Client: The target is an ester cyclase from Lactobacillales: MSEKEILKPVMRFINEVLNQGNGAVIPEVWADDLVWEGGSMGTVHGLKAFMSGGVQAFSDMHLTVLDYVVKDNSVWVRFTNEGTQVGEFMGYPASNKHAKWNGFGHYTVQDGKIQRAWFSEDIMDMLKQLGHIS

The starting design is an 85-residue minibinder: MSLEKKMLAAFFELQGILFKGRPKTKKELKEKEKELKELEKEFKEIEKEAEENGMTDEDRENIEFIAGLIKKIKKVLDIWRERLQ

Backbone model:
Amino acid sequence: MSEKEILKPVMRFINEVLNQGNGAVIPEVWADDLVWEGGSMGTVHGLKAFMSGGVQAFSDMHLTVLDYVVKDNSVWVRFTNEGTQVGEFMGYPASNKHAKWNGFGHYTVQDGKIQRAWFSEDIMDMLKQLGHIS
Amino acid sequence: MSLEKKMLAAFFELQGILFKGRPKTKKELKEKEKELKELEKEFKEIEKEAEENGMTDEDRENIEFIAGLIKKIKKVLDIWRERLQ
């Protein structure tokens, strides 16, 4: 597969799902038996992975791609994520403050669909901006 | 479409109410409130389907998670409504 074909499902996920909330795109760009490697939240299999995590605690969300690398069937993405905390997150009450923080993502693509993803985001920086820690 | 895919679609459409940001006008707020009502109706049909098919533990967890999201969105909409007055 070309670099363009490897990148396409990843950018569609970012632009259409994450930034526009178009959930109908998920089965078009993600494998049904996907693996989501959630770090401290553990590994989740299948489409139910998208119903875990804390993204529902934020509004005005936007993920901006700063850079990316395509190598073989992998995509590495350096990004900023941002949002306003309107609900409880990690035991911290809604601050109603906006934060913008750095993150990295890694995706593996097979047969035009994302098969595996891993993310690491600077949650400590986000929590400092929201006023929950020093 | 499978029950899991219906739940997933509903979840992301509900999150879209928050992700697309604060309404700038009373008209935009009313559009978000209408969207929530329509999605709540869809969610009730999904719950009914799960009960008819034999509610699994996973179905119950997902349904509780989505119900929690709806509750959070209602609280946020109330805050946005107060700020627009």

How does it sit?

Consultant: All structures and binding effects here are computational predictions, not experimental measurements. On the binder's first helix, Leu8, Phe11 and Phe12 cover a hydrophobic patch around target Phe50, while Leu18 and Phe19 make backbone hydrogen bonds with the target loop at Asp60 and Met61. On the binder's third helix, Asn62, Phe65 and Ile66 lean against target Met51.

Client: Take the best design so far as the reference at each step. Is binding lost with A9V and R22K?

Consultant: No, a gain is predicted. Binder Ala9 has no steady contact, whereas valine reaches target Gly23. Binder position 22, in a loop, gives up its backbone hydrogen bond to target Asp60. The added packing may help, but neither substitution is isolated. Both enter the reference.

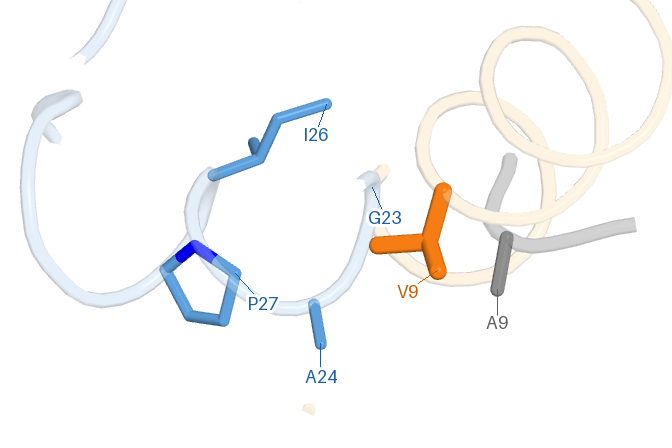
A9V beside target Gly23, Ala24, Ile26 and Pro27, with the old side chain gray, the new one orange and target residues blue. The close-ups each come from a single predicted structure, whose polar contacts are dashed; only those that persist from model to model count as bonds in the text.

Client: Is the V9R variant worse at binding than the reference?

Consultant: Yes, it is predicted to be worse. Arginine touches target Ala24 as well as Gly23, but a long, charged side chain may suit this compact surface less than valine does.

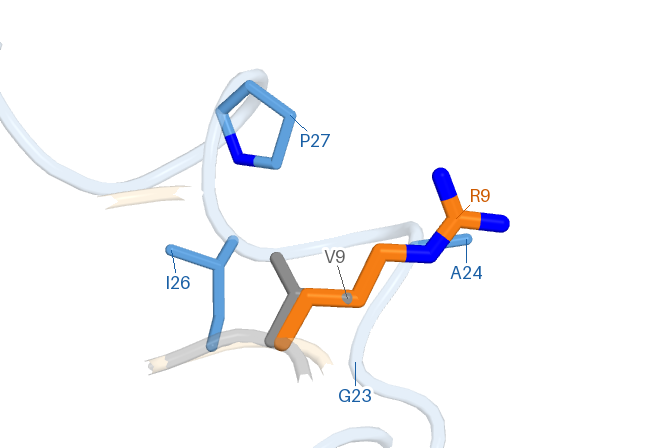
V9R with target Gly23, Ala24, Ile26 and Pro27.

Client: True or false: K5I with K22R changes binding very little.

Consultant: True, as modelled, so the reference stays. Binder Lys5 forms a salt bridge with target Asp32 and hydrogen bonds to the backbone of Trp30 and Ala31. Isoleucine instead rests against target Pro27 and Asp32, perhaps an even exchange. Either residue at binder position 22 only grazes target Asp60.

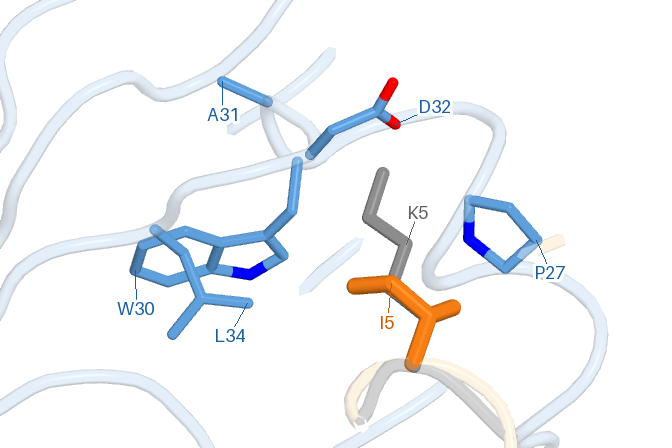
K5I near target Pro27, Trp30, Ala31 and Asp32.

Client: Describe the predicted binding consequence of K20R with E61F.

Consultant: None. Binder Arg20 hydrogen-bonds to the backbone of target Gln20, which lysine only brushes. On the third helix, binder Phe61 lies against target Met51 just as glutamate does, while binder Leu69 leaves target Gln56. Neither substitution is kept.

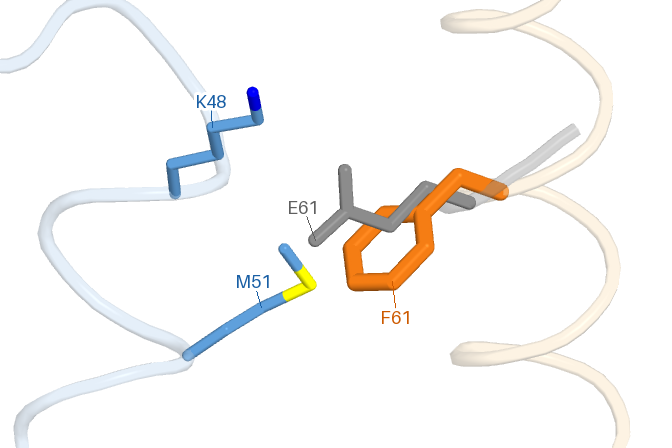
E61F beside target Lys48 and Met51.

Client: Is binding lost with Q15M and F19R?

Consultant: No, it is predicted to be preserved. Binder Met15 stays against target Val55 and Gln56 but lacks glutamine's hydrogen bond to the Val55 backbone. Binder Arg19 gives up the ring's contact with target Val55 and hydrogen-bonds to the backbones of target Leu18 and Met61. These changes may cancel; the reference stands.

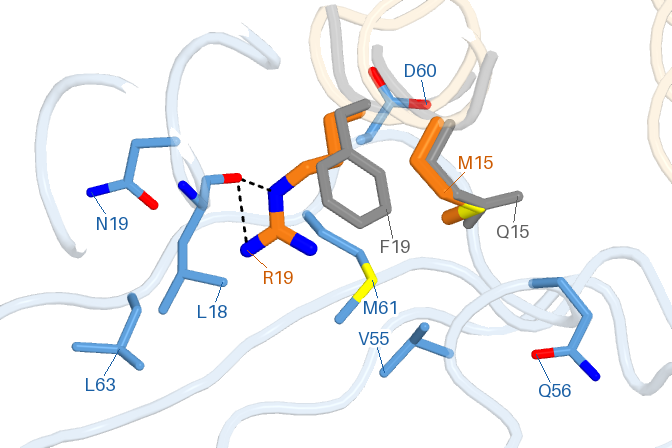
Q15M and F19R among target Leu18, Val55, Gln56 and Met61.

Client: Does the variant with F11W and I66V bind worse than the reference?

Consultant: Yes, worse in the prediction. Binder Trp11 keeps phenylalanine's contacts with target Leu47 and Phe50 and adds Met51 and Val55, while the shorter binder Val66 loses hold of target Leu47. Crowding by the larger ring or the lost packing could be responsible.

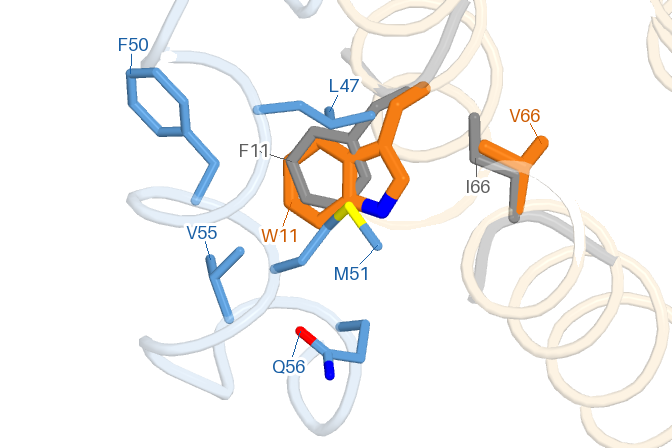
F11W and I66V with target Leu47, Phe50, Met51 and Val55.

Client: True or false: F11Q makes little difference to binding.

Consultant: False; predicted binding deteriorates sharply. The variant cannot be placed reliably on the target, so its contacts are unknown. Polar glutamine is presumably a poor replacement for a ring covering target Leu47 and Phe50.

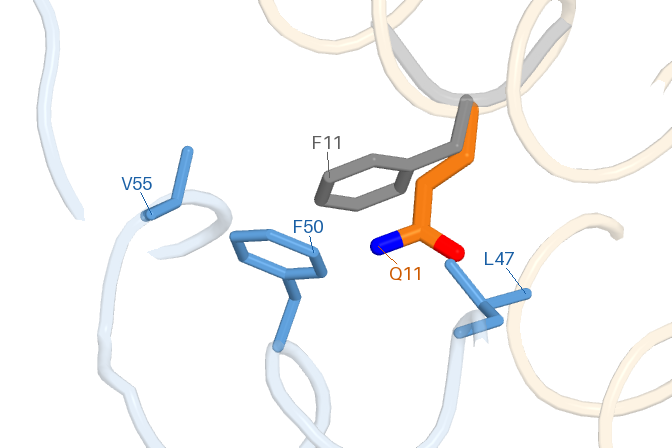
F11Q laid onto the reference pose, with target Leu47, Phe50 and Val55.

Client: What is the expected effect of L18I on binding?

Consultant: Decline. Both side chains meet target Ser59, but the variant lacks the backbone hydrogen bond to target Asp60. Isoleucine branches closer to the main chain, which may disturb this end of the binder's first helix.

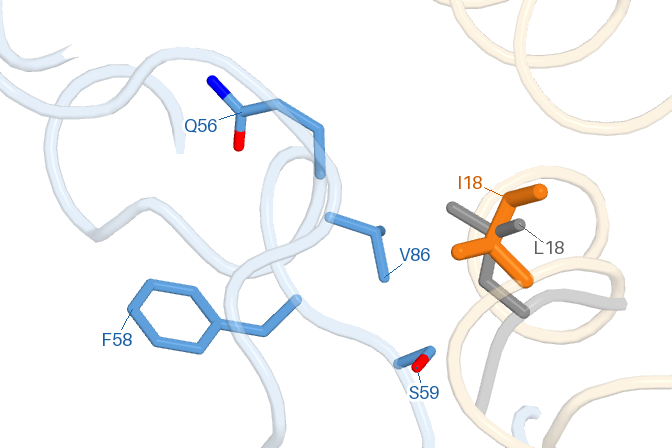
L18I near target Gln56, Phe58, Ser59 and Val86.

Client: Is binding lost with K5W and N62V?

Consultant: Yes, computed binding declines. Binder Trp5 spreads over target Ile26, Pro27, Trp30 and Asp32 at the cost of lysine's salt bridge and hydrogen bonds. Binder position 62 shifts from target Leu47 to Lys48 and Met51. Either substitution could carry the cost.

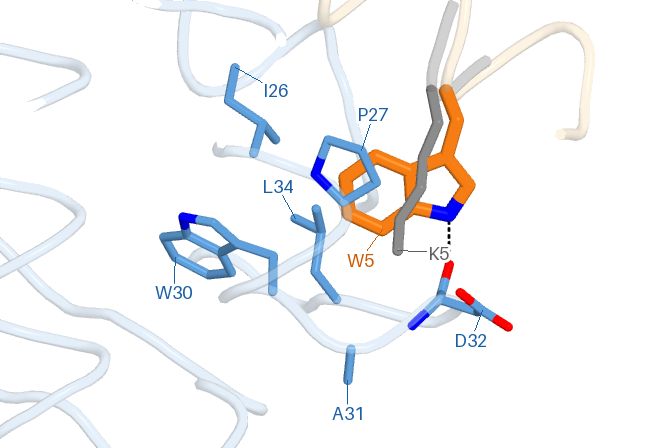
K5W beside target Ile26, Pro27, Trp30 and Asp32.

Client: Is the variant with V9I and L18F worse at binding than the reference?

Consultant: Yes, it is expected to be worse. Binder Ile9 extends from target Gly23 to Ile26 and Pro27, and binder Phe18 retains both the target Ser59 contact and the Asp60 backbone bond. The contacts do not explain this decline.

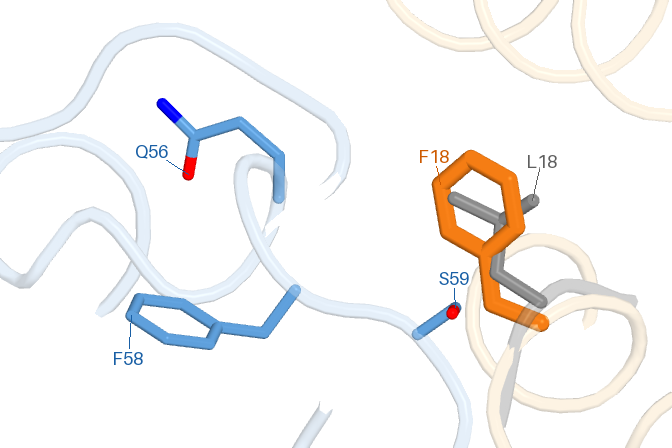
L18F with target Gln56, Phe58 and Ser59.

Client: True or false: E13M leaves binding much as it is.

Consultant: False; modelled binding deteriorates. Binder Glu13, on the first helix, only skims target Gly21, Gly23 and Ala24, while methionine settles against Asn22 and Gly23. This stretch may prefer a polar partner to more hydrophobic bulk.

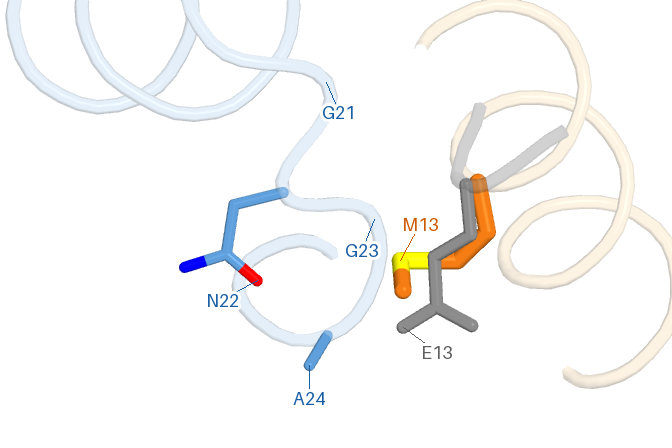
E13M alongside target Gly21, Asn22, Gly23 and Ala24.

Client: Give me a verdict on the predicted binding consequence of N62W.

Consultant: Decline. Asparagine meets target Leu47, whereas tryptophan lies on Lys48 and Met51. Binder Phe11 also loses target Phe50, and binder Leu69 loses target Gln56, suggesting that the bulky ring disturbs the wider fit.

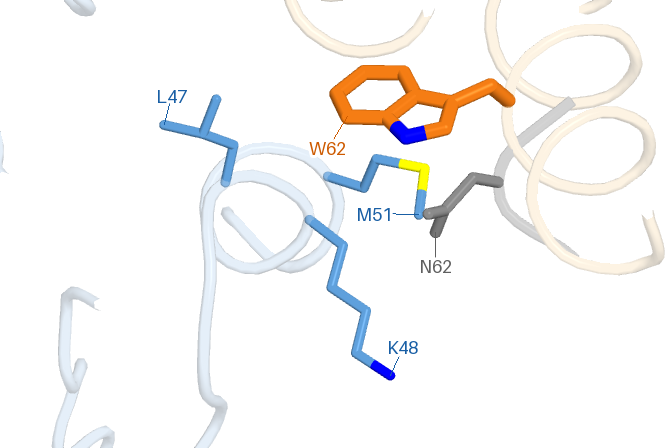
N62W near target Leu47, Lys48 and Met51.

Client: Is binding lost with F65Y?

Consultant: Yes, it is predicted to decline. Binder Phe65 covers target Leu47 and Met51. Tyrosine keeps Met51 and hydrogen-bonds to target Gln56, but leaves Leu47. The new bond apparently does not repay that hydrophobic contact.

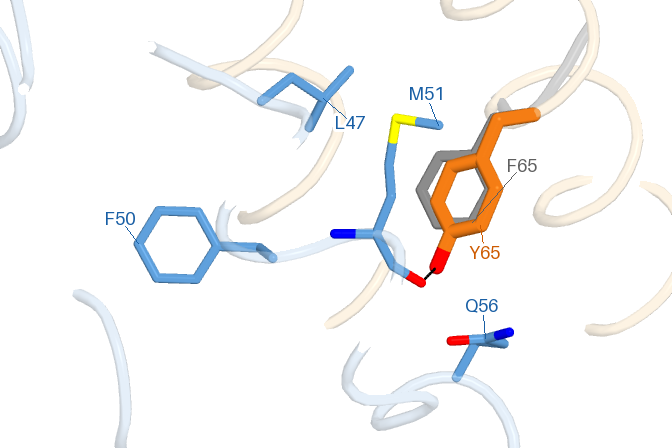
F65Y among target Leu47, Phe50, Met51 and Gln56.

Client: Does the F11L variant bind worse than the reference?

Consultant: Yes, worse as computed. Leucine still reaches target Leu47 and Phe50, though binder Gln15 loses target Gln56. Being hydrophobic seems insufficient here; the broad, flat ring probably fills the site better.

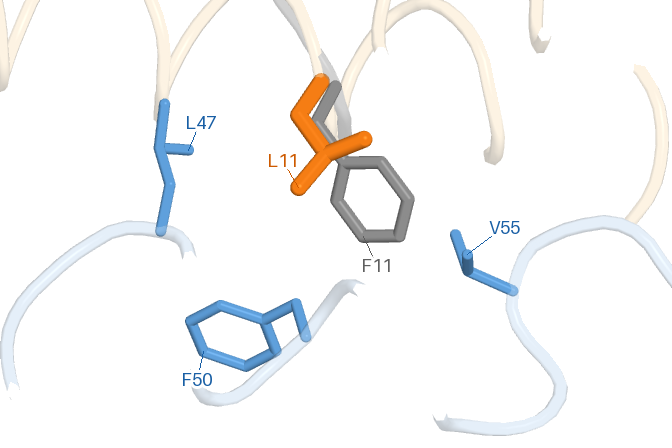
F11L beside target Leu47, Phe50 and Val55.

Client: True or false: K20I changes binding very little.

Consultant: False; predicted binding falls steeply, and no dependable bound arrangement emerges. Binder Lys20 hardly touches target Gln20, so its contacts do not account for so large an effect.

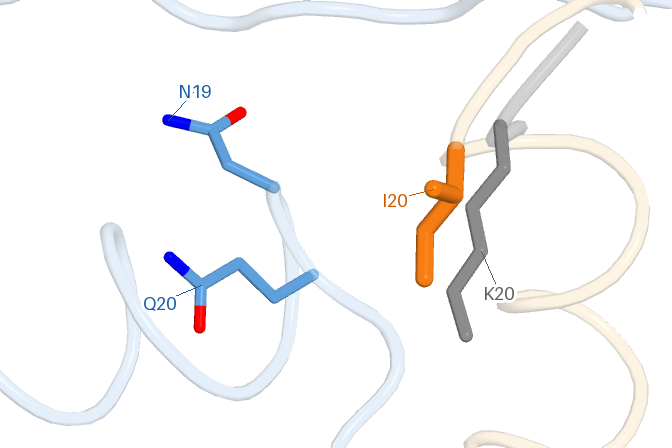
K20I with target Asn19 and Gln20.

Client: Describe the expected binding consequence of F11R.

Consultant: Decline, and a large one. There is no trustworthy pose to inspect, but putting a charge where phenylalanine meets the nonpolar target Leu47 and Phe50 is probably costly.

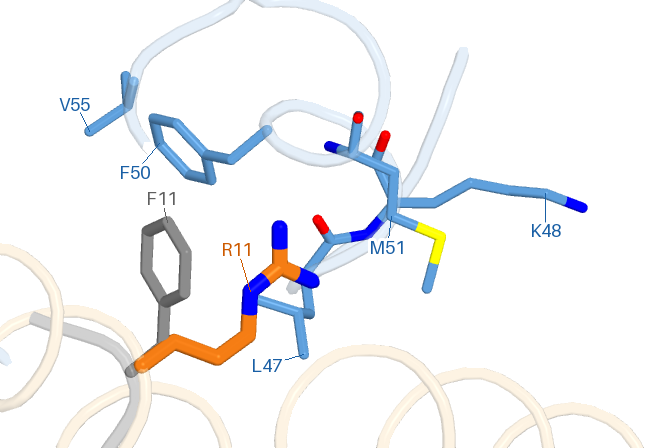
F11R laid onto the reference pose, near target Leu47, Phe50, Met51 and Val55.

Client: Is binding lost with E13N?

Consultant: No, the prediction is a gain. In place of glutamate's glancing contacts, asparagine hydrogen-bonds to the backbone of target Gly23. Its short amide can donate a hydrogen bond, unlike the side chains of glutamate and methionine, which may explain the preference. E13N joins A9V and R22K in the reference.

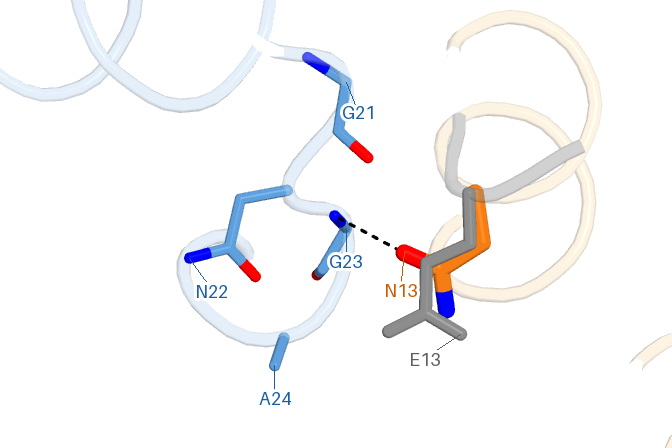
E13N beside target Gly21, Asn22, Gly23 and Ala24.

Client: Is the F19A variant worse at binding than that reference?

Consultant: No, it is predicted to be better. Alanine gives up the ring's contacts with target Leu18 and Val55, yet still touches target Met61 and keeps the backbone bonds to Asp60 and Met61. Perhaps the main chain does the useful work here, though the contacts do not explain the gain itself. F19A is carried forward.

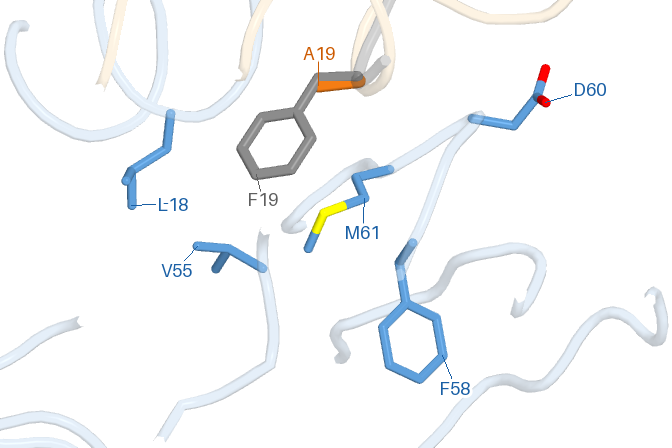
F19A among target Leu18, Val55, Asp60 and Met61.

Client: True or false: V9K with N13E has little effect on binding.

Consultant: False; computed binding deteriorates. Binder Lys9 touches target Ala24 in addition to Gly23, as arginine does, and binder Glu13 contacts target Gly23 without asparagine's hydrogen bond. Earlier steps make both plausible causes, but this one cannot separate them.

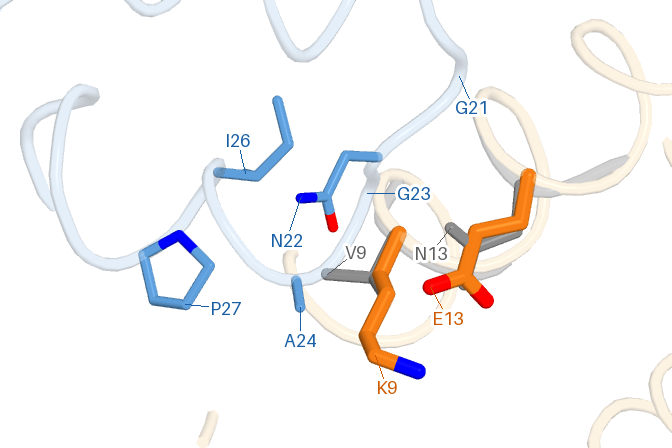
V9K and N13E near target Asn22, Gly23, Ala24 and Ile26.

Client: Which design comes out best overall?

Consultant: The one carrying A9V, E13N, F19A and R22K. It is predicted to bind far better than the start, with a confidently modelled interface.

Its sequence is: MSLEKKMLVAFFNLQGILAKGKPKTKKELKEKEKELKELEKEFKEIEKEAEENGMTDEDRENIEFIAGLIKKIKKVLDIWRERLQ

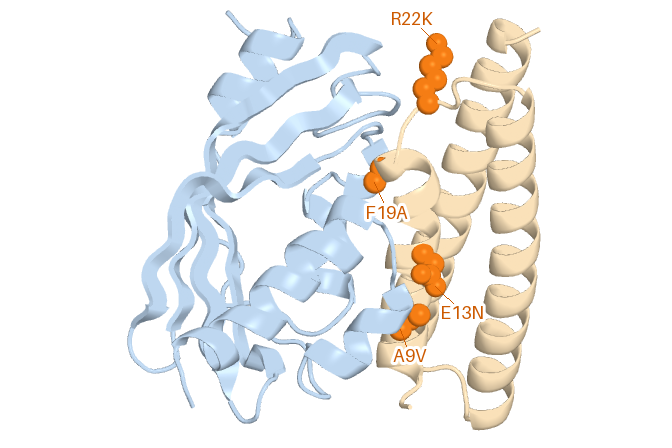
The whole final complex, with the target pale blue, the binder pale orange and side chains that differ from the start as orange spheres.

Client: What does this target want from a binder?

Consultant: The predictions favor a hydrophobic center, with binder Leu8, Phe11 and Phe12 around target Phe50, and binder Phe65 and Ile66 against target Leu47. Phenylalanine is the best residue tried at binder position 11: leucine falls short, and glutamine and arginine fare far worse. On the binder's third helix, phenylalanine is preferred to tyrosine at 65, and asparagine to tryptophan at 62.

Around that center, they favor compact side chains and hydrogen bonds to the target's backbone. Facing target Gly23, that means valine over arginine at binder position 9 and asparagine at 13. Along target Asp60 and Met61, it means leucine at binder position 18 and alanine at 19. Binder position 20 seems best left positively charged, with isoleucine to be avoided. Bulk added just to touch more of the target is not favored either, since several variants reach further and are still predicted to bind worse.